Side-chain swaps in an antibody against a LysR family regulator

The antibody Fv covered a patch formed by two helical stretches and the neighbouring loop residues of a LysR family transcriptional regulator from Actinomycetes. Every structure and binding outcome here was computed, and none was measured in an experiment.

Target: MELQQLRYAVAIAEEQSFTRAAERCFVVQSALSRQIKSLEGELGVRLFARTSRKVEATPAGEAFVEQARLCLRAAERAKVAAAAAHGEIRGSLTIGVDC

Starting antibody: VH: DVQLQESGPSLVKPSQTLSLTCSVTGDSITSKAWSWIRKFPGNRLEYMGYVSLSGSTLYNPSLKSRISITRDTSKNQYYLDLNSVTTEDTATYYCANYLLNYWGQGTLVTVSA VL: DIVLTQSPATLSVTPGNSVSLSCRASQSIDTFLHWYQQKSHESPRLLIKAASQRMSGIPSRFSGSGSGTDFTLSINSVETEDFGMYFCQQSEDGLFTFGGGTKLEIK

Folding the sequences together gives this model.
Amino acid sequence: MELQQLRYAVAIAEEQSFTRAAERCFVVQSALSRQIKSLEGELGVRLFARTSRKVEATPAGEAFVEQARLCLRAAERAKVAAAAAHGEIRGSLTIGVDC
Amino acid sequence: DVQLQESGPSLVKPSQTLSLTCSVTGDSITSKAWSWIRKFPGNRLEYMGYVSLSGSTLYNPSLKSRISITRDTSKNQYYLDLNSVTTEDTATYYCANYLLNYWGQGTLVTVSA
Amino acid sequence: DIVLTQSPATLSVTPGNSVSLSCRASQSIDTFLHWYQQKSHESPRLLIKAASQRMSGIPSRFSGSGSGTDFTLSINSVETEDFGMYFCQQSEDGLFTFGGGTKLEIK
């Protein structure tokens, strides 16, 4: 399971369309669809049901997307935390070398 | 640990409404989707339907408009109502999560005059 | 409705021997087929999800295989605790269905 698959699942849930989700994520629809099929196979459940008119999340899809959003936010916070720690280290060294 | 427990009457008369409660402990009922399943005499299992995280429902068409699945988030419970029952609704009723990996103990409900 | 046909209906086996249980779907369900064990007076217990994925705590003598329409649950060296009912269940669509079951009993 990869973070990009989580981004695709969230996009599909929010757009209710594989085509619009693919556009939002800057990929072709067939590539996004293959990644979702791979994710569903890994999880052992369908995340999305499709009709001729729209895409809906299954109960498993609803639960997965809710947690996927949290996971993506946590990943972004990890990047911010690393940058802040680096900035604090640089700031401390700069302050300590007052000219 | 998630635990589920069915409760309700063990005997219901024909034409009445069968009402069961599933009490959930160890998790919030808004975090998952929840199901009702029944097992008839002769070991045939039938999926009855679910209520999703958002409160949406899906019902087995064989139950037509007789079934209702609802929940009360303040009590951490969800419910089965099956109206206009007949003797053919005699079964052991189970509550379970949507993925069917957590099940209650089951409760036998007999429909008899 | 997606119909699941289990065979045989009853399977008698001497402990220590191996068995295979069959589940056939009326249409392709990819790998969205799950296997349950139910002993007398107990609730169903999920053994295998998604055709082949053994659940945590399930002995390695249980294995599942298949995709599409034909699925098999295999039990190597059956133990006395394995006797009971076995059901397959599909989750390809939102209306889940179960097979009719296979009773595994002591020969």

H: and L: mark the antibody's heavy and light chains, each numbered sequentially, and residues without a prefix belong to the target. At the start, the heavy chain gathered around Pro59 and the helix following it, while the light chain covered Glu40 through Arg46.

The first mutant changed L:lysine 49 to tyrosine and L:serine 91 to glutamate. The framework lysine had hydrogen-bonded to the Leu43 backbone, and the CDR-L3 serine had grazed Gly44 and Arg46. The pair was predicted to destabilize the complex. L:Glu91 lay against Arg46 and bonded to its backbone, but L:Tyr49 only brushed the target, and L:Gln53 lost its bond to the Gly41 backbone. The losses probably outweighed the gain.

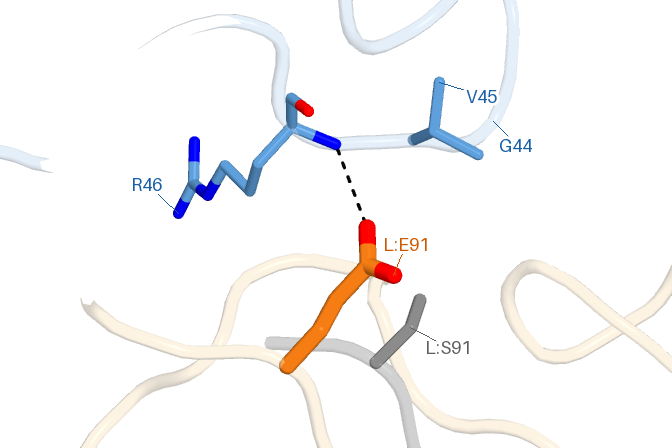
L:serine 91 to glutamate beside Gly44, Val45 and Arg46, with the old side chain gray, the new one orange and target residues blue. These views use one predicted model apiece and draw its polar contacts as dashes; only those that persist from model to model count as bonds in the text.

Next came H:leucine 53 to alanine, H:leucine 99 to valine and L:glutamate 92 to aspartate. These had, respectively, rested on Ala63, skimmed Val45 and formed a salt bridge with Arg46. Predicted binding was about unchanged, so the starting design was kept. H:Ala53 lost steady contact, H:Val99 still skimmed Val45, and L:Asp92 kept the bridge, suggesting that either acid could reach the arginine.

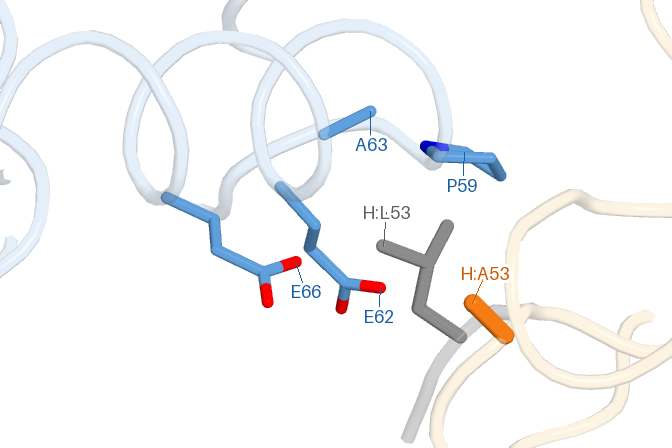
H:leucine 53 to alanine near Pro59, Glu62, Ala63 and Glu66.

Another mutant took H:threonine 30 to isoleucine and H:serine 52 to threonine. H:Thr30 had no steady contact, whereas H:Ser52, in CDR-H2, had touched Pro59 and hydrogen-bonded to Glu62. It was predicted to bind more weakly than the start. H:Ile30 stayed off the target, and H:Thr52 kept only the Pro59 contact. Its added methyl group may have fitted poorly in that space.

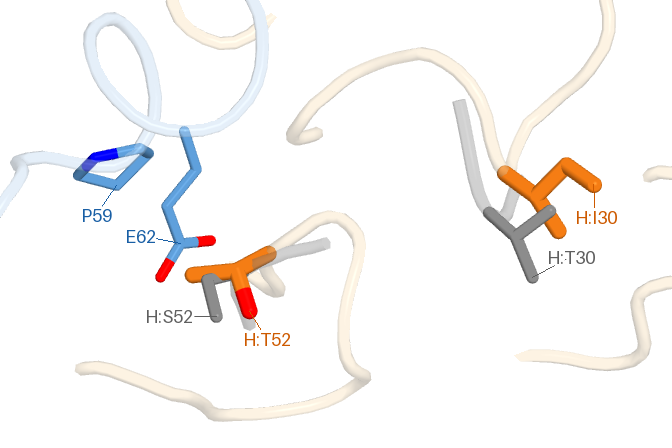
H:serine 52 to threonine and H:threonine 30 to isoleucine, with Pro59 and Glu62.

H:tyrosine 98 to serine was combined with L:phenylalanine 32 to tyrosine and L:alanine 50 to valine. The CDR-H3 tyrosine had covered Pro59 and Ala60, the CDR-L1 phenylalanine had spanned Glu40, Gly44, Val45 and Arg46, and the alanine had met Gly44. The swaps were predicted to destabilize the complex greatly. No reliable bound structure emerged, so contacts could not explain the loss.

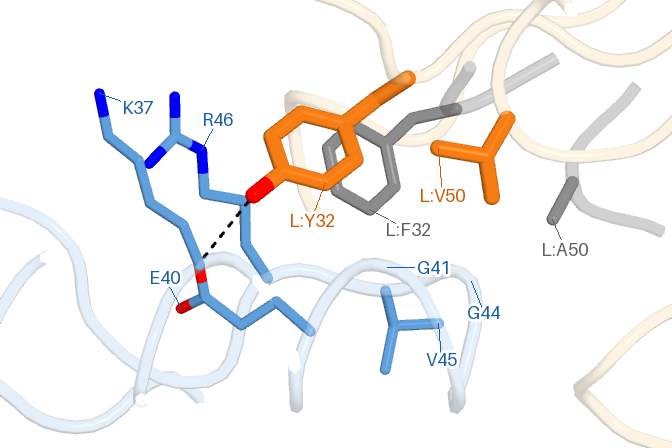
L:phenylalanine 32 to tyrosine and L:alanine 50 to valine near Glu40, Gly44 and Arg46.

The next swaps were H:tyrosine 50 to histidine, where the ring had leaned on Pro59, and L:serine 91 to glycine, at the edge of Gly44 and Arg46. Computed binding stayed level with the start, and neither was kept. H:His50 still met Pro59, so a smaller ring apparently sufficed. L:Gly91 had no steady contact, and a new backbone bond between L:Glu92 and Arg50 may have offset H:Tyr98 leaving Ala60.

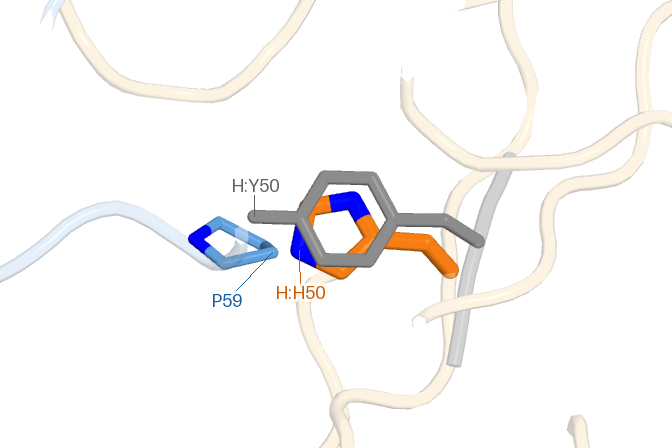
H:tyrosine 50 to histidine beside Pro59.

A heavy-chain mutant changed H:serine 52 to isoleucine, H:tyrosine 98 to tryptophan and H:leucine 99 to serine. The first two had shared Pro59, also reaching Glu62 and Ala60 respectively, and the leucine had grazed Val45. Far weaker binding was predicted. The antibody could not be placed with confidence, so crowding around Pro59 was only a possible cause.

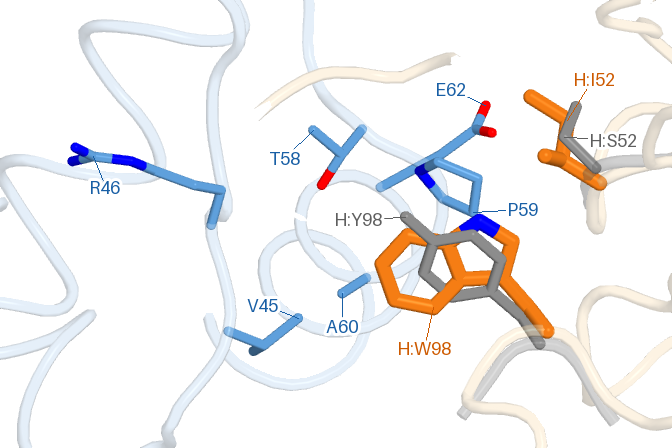
H:tyrosine 98 to tryptophan and H:serine 52 to isoleucine around Pro59, Ala60 and Glu62.

L:phenylalanine 32 to serine was then paired with L:serine 91 to glycine. The ring had lain across Glu40 and Gly44 through Arg46, a loop that L:Ser91 only brushed. This mutant was predicted to bind more weakly. Both new residues merely skimmed Arg46. Since the glycine had been tolerated in another combination, losing the broad aromatic surface was the likelier cause.

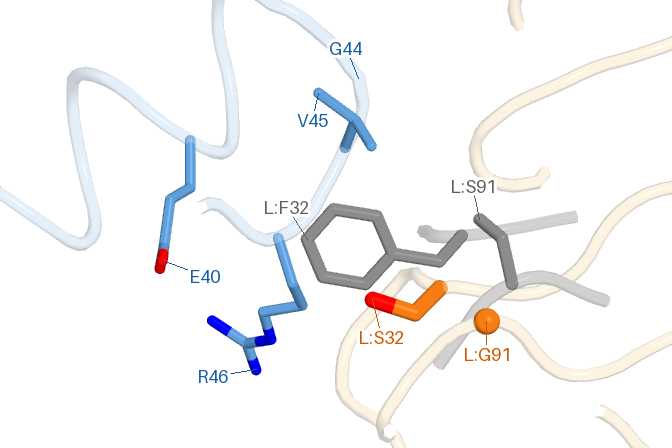
L:phenylalanine 32 to serine and L:serine 91 to glycine, with Glu40, Gly44, Val45 and Arg46.

Again from the starting design, a mutant changed L:threonine 31 to asparagine in CDR-L1 and L:glycine 94 to glutamine in CDR-L3. Neither old residue had touched the target steadily. The swaps were predicted to stabilize the complex, making this the best design so far. L:Asn31 hydrogen-bonded to the Gly41 backbone, and L:Gln94 rested against Thr58. The longer side chains probably extended the interface, though their contributions could not be separated.

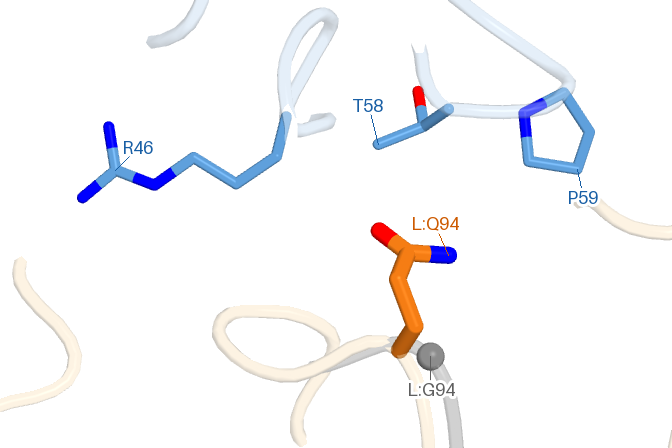
L:glycine 94 to glutamine near Arg46, Thr58 and Pro59.

Onto that design went H:serine 52 to histidine, H:tyrosine 98 to tryptophan and L:aspartate 30 to alanine. The serine by now touched only Pro59, the tyrosine covered Pro59 and Ala60, and the aspartate formed a salt bridge with Arg46. The prediction was a much less stable complex, with no dependable structure. Added bulk at Pro59 and the missing negative charge were both plausible causes.

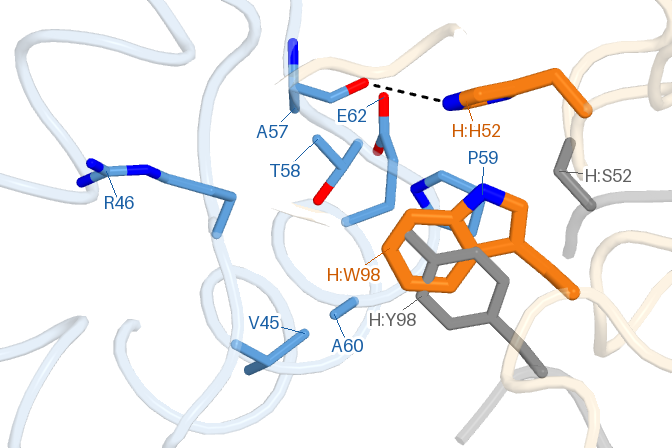
H:tyrosine 98 to tryptophan and H:serine 52 to histidine around Thr58, Pro59, Ala60 and Glu62.

H:alanine 33 to phenylalanine was tried with L:phenylalanine 32 to tryptophan. The CDR-H1 alanine had sat against Pro59, and the phenylalanine over Glu40 and Gly44 through Arg46. The mutant was predicted to bind far more weakly than the best design so far. Its placement was uncertain, but either larger side chain might have held the surfaces apart.

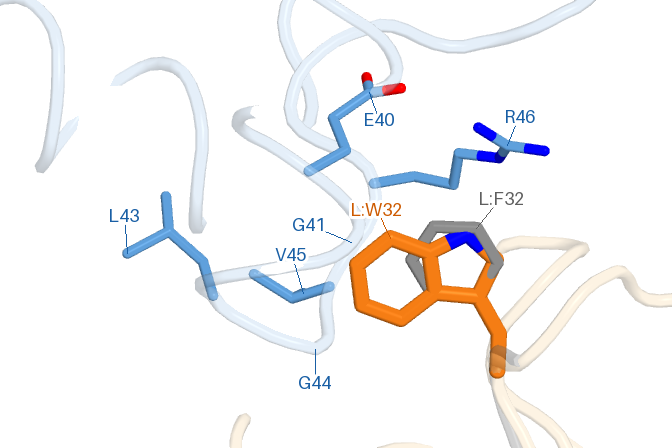
L:phenylalanine 32 to tryptophan, overlaid on the earlier design's pose, near Glu40, Gly44 and Arg46.

L:phenylalanine 32 to tryptophan, over that same patch, was also paired with H:tyrosine 50 to alanine, whose ring had contacted Pro59. These swaps were predicted to destabilize the complex severely, leaving no trustworthy contacts to read. The shared tryptophan fell under suspicion, although it was never tested alone.

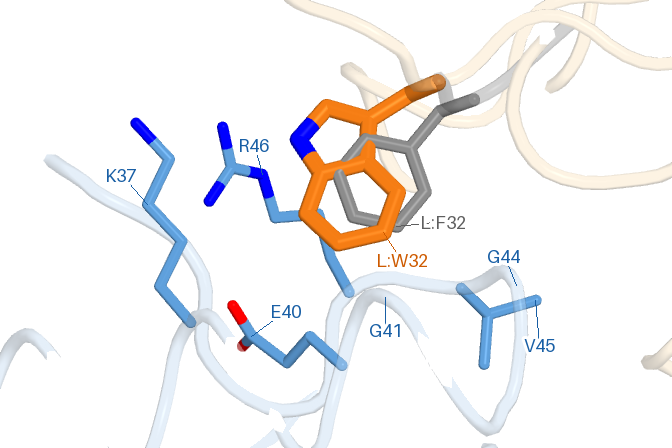
L:phenylalanine 32 to tryptophan beside Lys37, Glu40, Gly44 and Arg46.

The following mutant changed H:serine 54 to phenylalanine, L:aspartate 30 to tryptophan and L:phenylalanine 32 to valine. The old residues had supplied a hydrogen bond to Glu62, a salt bridge to Arg46 and broad cover around Gly44. Weaker binding was predicted. H:Phe54 lay against Glu62, L:Trp30 reached Lys37, L:Val32 touched only Val45, and H:Ser52 left Pro59. The new aromatic contacts apparently did not repay what was lost.

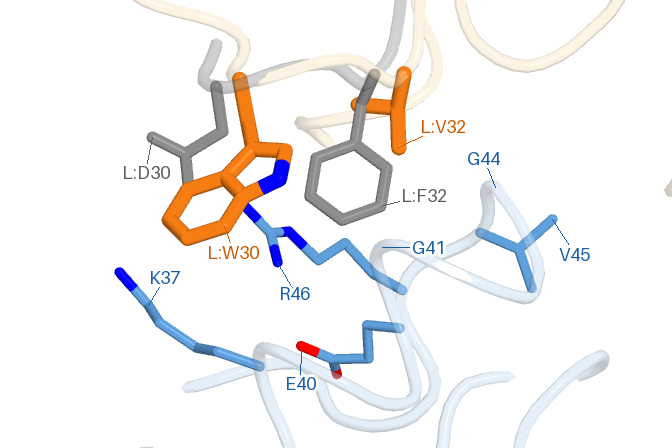
L:phenylalanine 32 to valine and L:aspartate 30 to tryptophan, with Lys37, Val45 and Arg46.

H:serine 54 to glycine came with L:isoleucine 29 to valine and L:serine 91 to asparagine. H:Ser54 had bonded to Glu62, L:Ile29 had no steady contact, and L:Ser91 had grazed Gly44 and Arg46. This mutant was predicted to bind more tightly, and all three swaps were carried forward. L:Asn91 hydrogen-bonded to the Gly44 backbone, and L:His34 settled against the same residue. H:Gly54 only brushed Glu62, and L:Val29 stayed clear. Glycine leaves its backbone accessible, which may explain why an amide suited Gly44, though no swap was isolated.

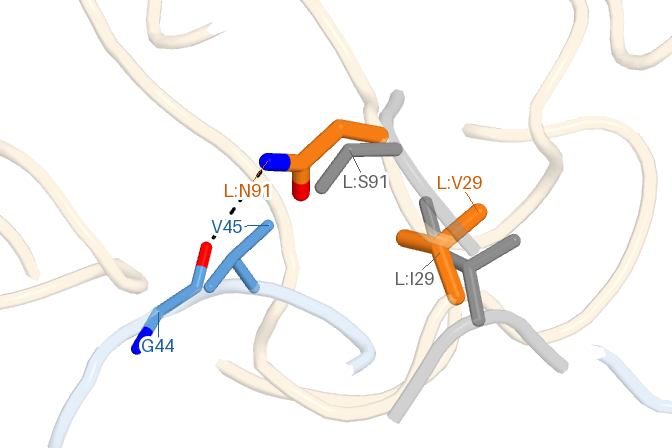
L:serine 91 to asparagine and L:isoleucine 29 to valine, with Gly44 and Val45.

That design received H:serine 31 to aspartate, H:leucine 53 to valine and H:tyrosine 98 to isoleucine. The serine had skimmed Ala63, the leucine now lay on Pro59, Glu62 and Ala63, and the tyrosine covered Pro59 and Ala60. Predicted binding fell sharply. H:Asp31 and H:Val53 made only glancing contacts, and H:Ile98 kept Pro59 but lost Ala60, although H:Ser52 regained its Glu62 bond. The shorter, branched side chains probably covered the helix too thinly.

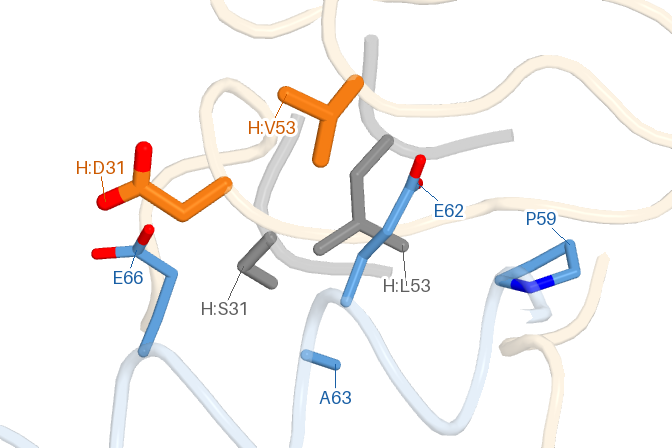
H:leucine 53 to valine and H:serine 31 to aspartate near Pro59, Glu62, Ala63 and Glu66.

Another pair was H:alanine 33 to serine and H:leucine 53 to glutamine. Both old residues had touched Pro59, and the leucine also Glu62 and Ala63. The pair was predicted to stabilize the complex and joined the best design so far. H:Ser33 only grazed Pro59, while H:Gln53 hydrogen-bonded to Glu66. A long hydrogen-bond donor plausibly suited this acidic helix face better than leucine did.

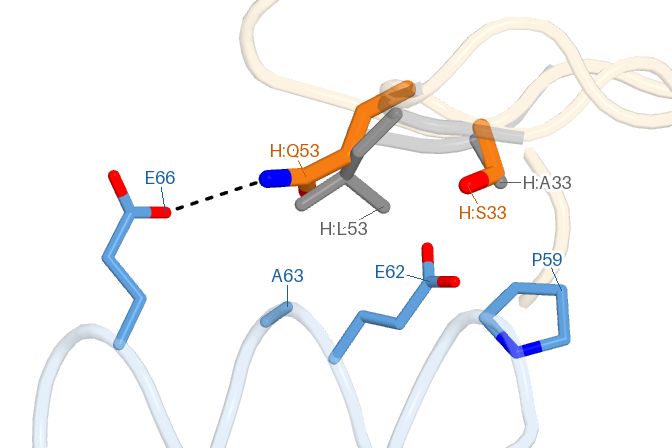
H:leucine 53 to glutamine and H:alanine 33 to serine near Pro59, Glu62, Ala63 and Glu66.

From there, a mutant changed H:glutamine 53 to leucine and L:phenylalanine 32 to serine. The glutamine had bonded to Glu66, and the ring had covered Glu40, Gly41 and Gly44 through Arg46. It was predicted to bind much more weakly and was set aside. No reliable arrangement was found, perhaps because both chains gave up a contact at once.

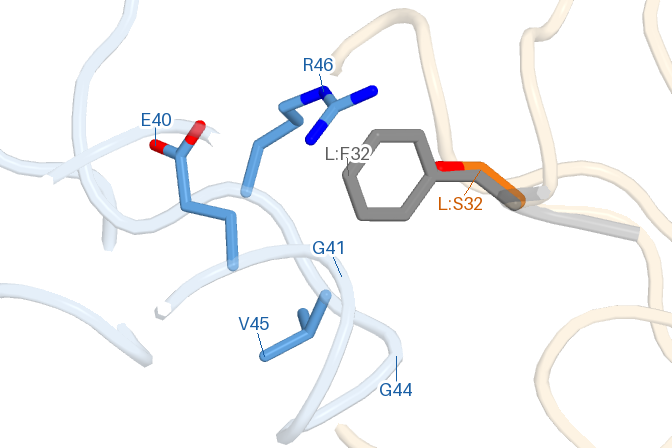
L:phenylalanine 32 to serine beside Glu40, Gly41, Gly44, Val45 and Arg46.

The best design overall carried H:Ser33, H:Gln53, H:Gly54, L:Val29, L:Asn31, L:Asn91 and L:Gln94. It was predicted to bind far more tightly than the start, with a confidently modelled interface.

Final antibody: VH: DVQLQESGPSLVKPSQTLSLTCSVTGDSITSKSWSWIRKFPGNRLEYMGYVSQGGSTLYNPSLKSRISITRDTSKNQYYLDLNSVTTEDTATYYCANYLLNYWGQGTLVTVSA VL: DIVLTQSPATLSVTPGNSVSLSCRASQSVDNFLHWYQQKSHESPRLLIKAASQRMSGIPSRFSGSGSGTDFTLSINSVETEDFGMYFCQQNEDQLFTFGGGTKLEIK

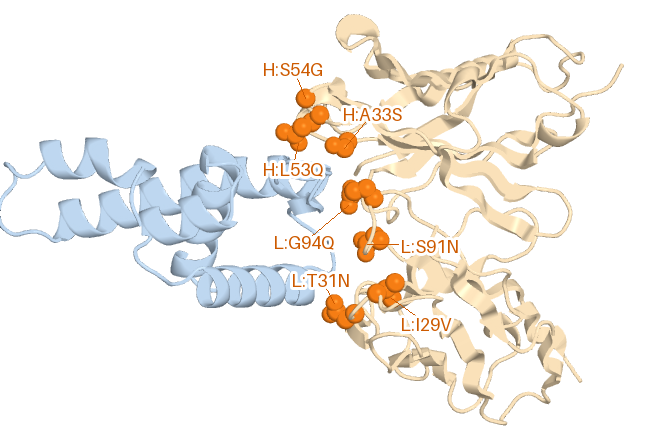
The whole final complex, with the target pale blue, the antibody pale orange and side chains that differ from the start as orange spheres.

The predictions favored two aromatic anchors: L:Phe32 across the Glu40 to Arg46 stretch, and H:Tyr98 on Pro59 and Ala60. Every mutant that replaced either lost predicted affinity, though always alongside other swaps. Pro59 was further enclosed by the small H:Ser52 and the ring of H:Tyr50, where histidine also seemed acceptable. Arg46 was met by the acids L:Asp30 and L:Glu92.

Around that core, the predictions favored neutral amides: L:Asn31 and L:Asn91 for the backbones of Gly41 and Gly44, L:Gln94 against Thr58, and H:Gln53 for Glu66. Hydrogen bonds to Glu62 appeared dispensable in the improved designs. The combinations to avoid were those that resized either anchor, put more bulk beside Pro59 or removed the charge of L:Asp30.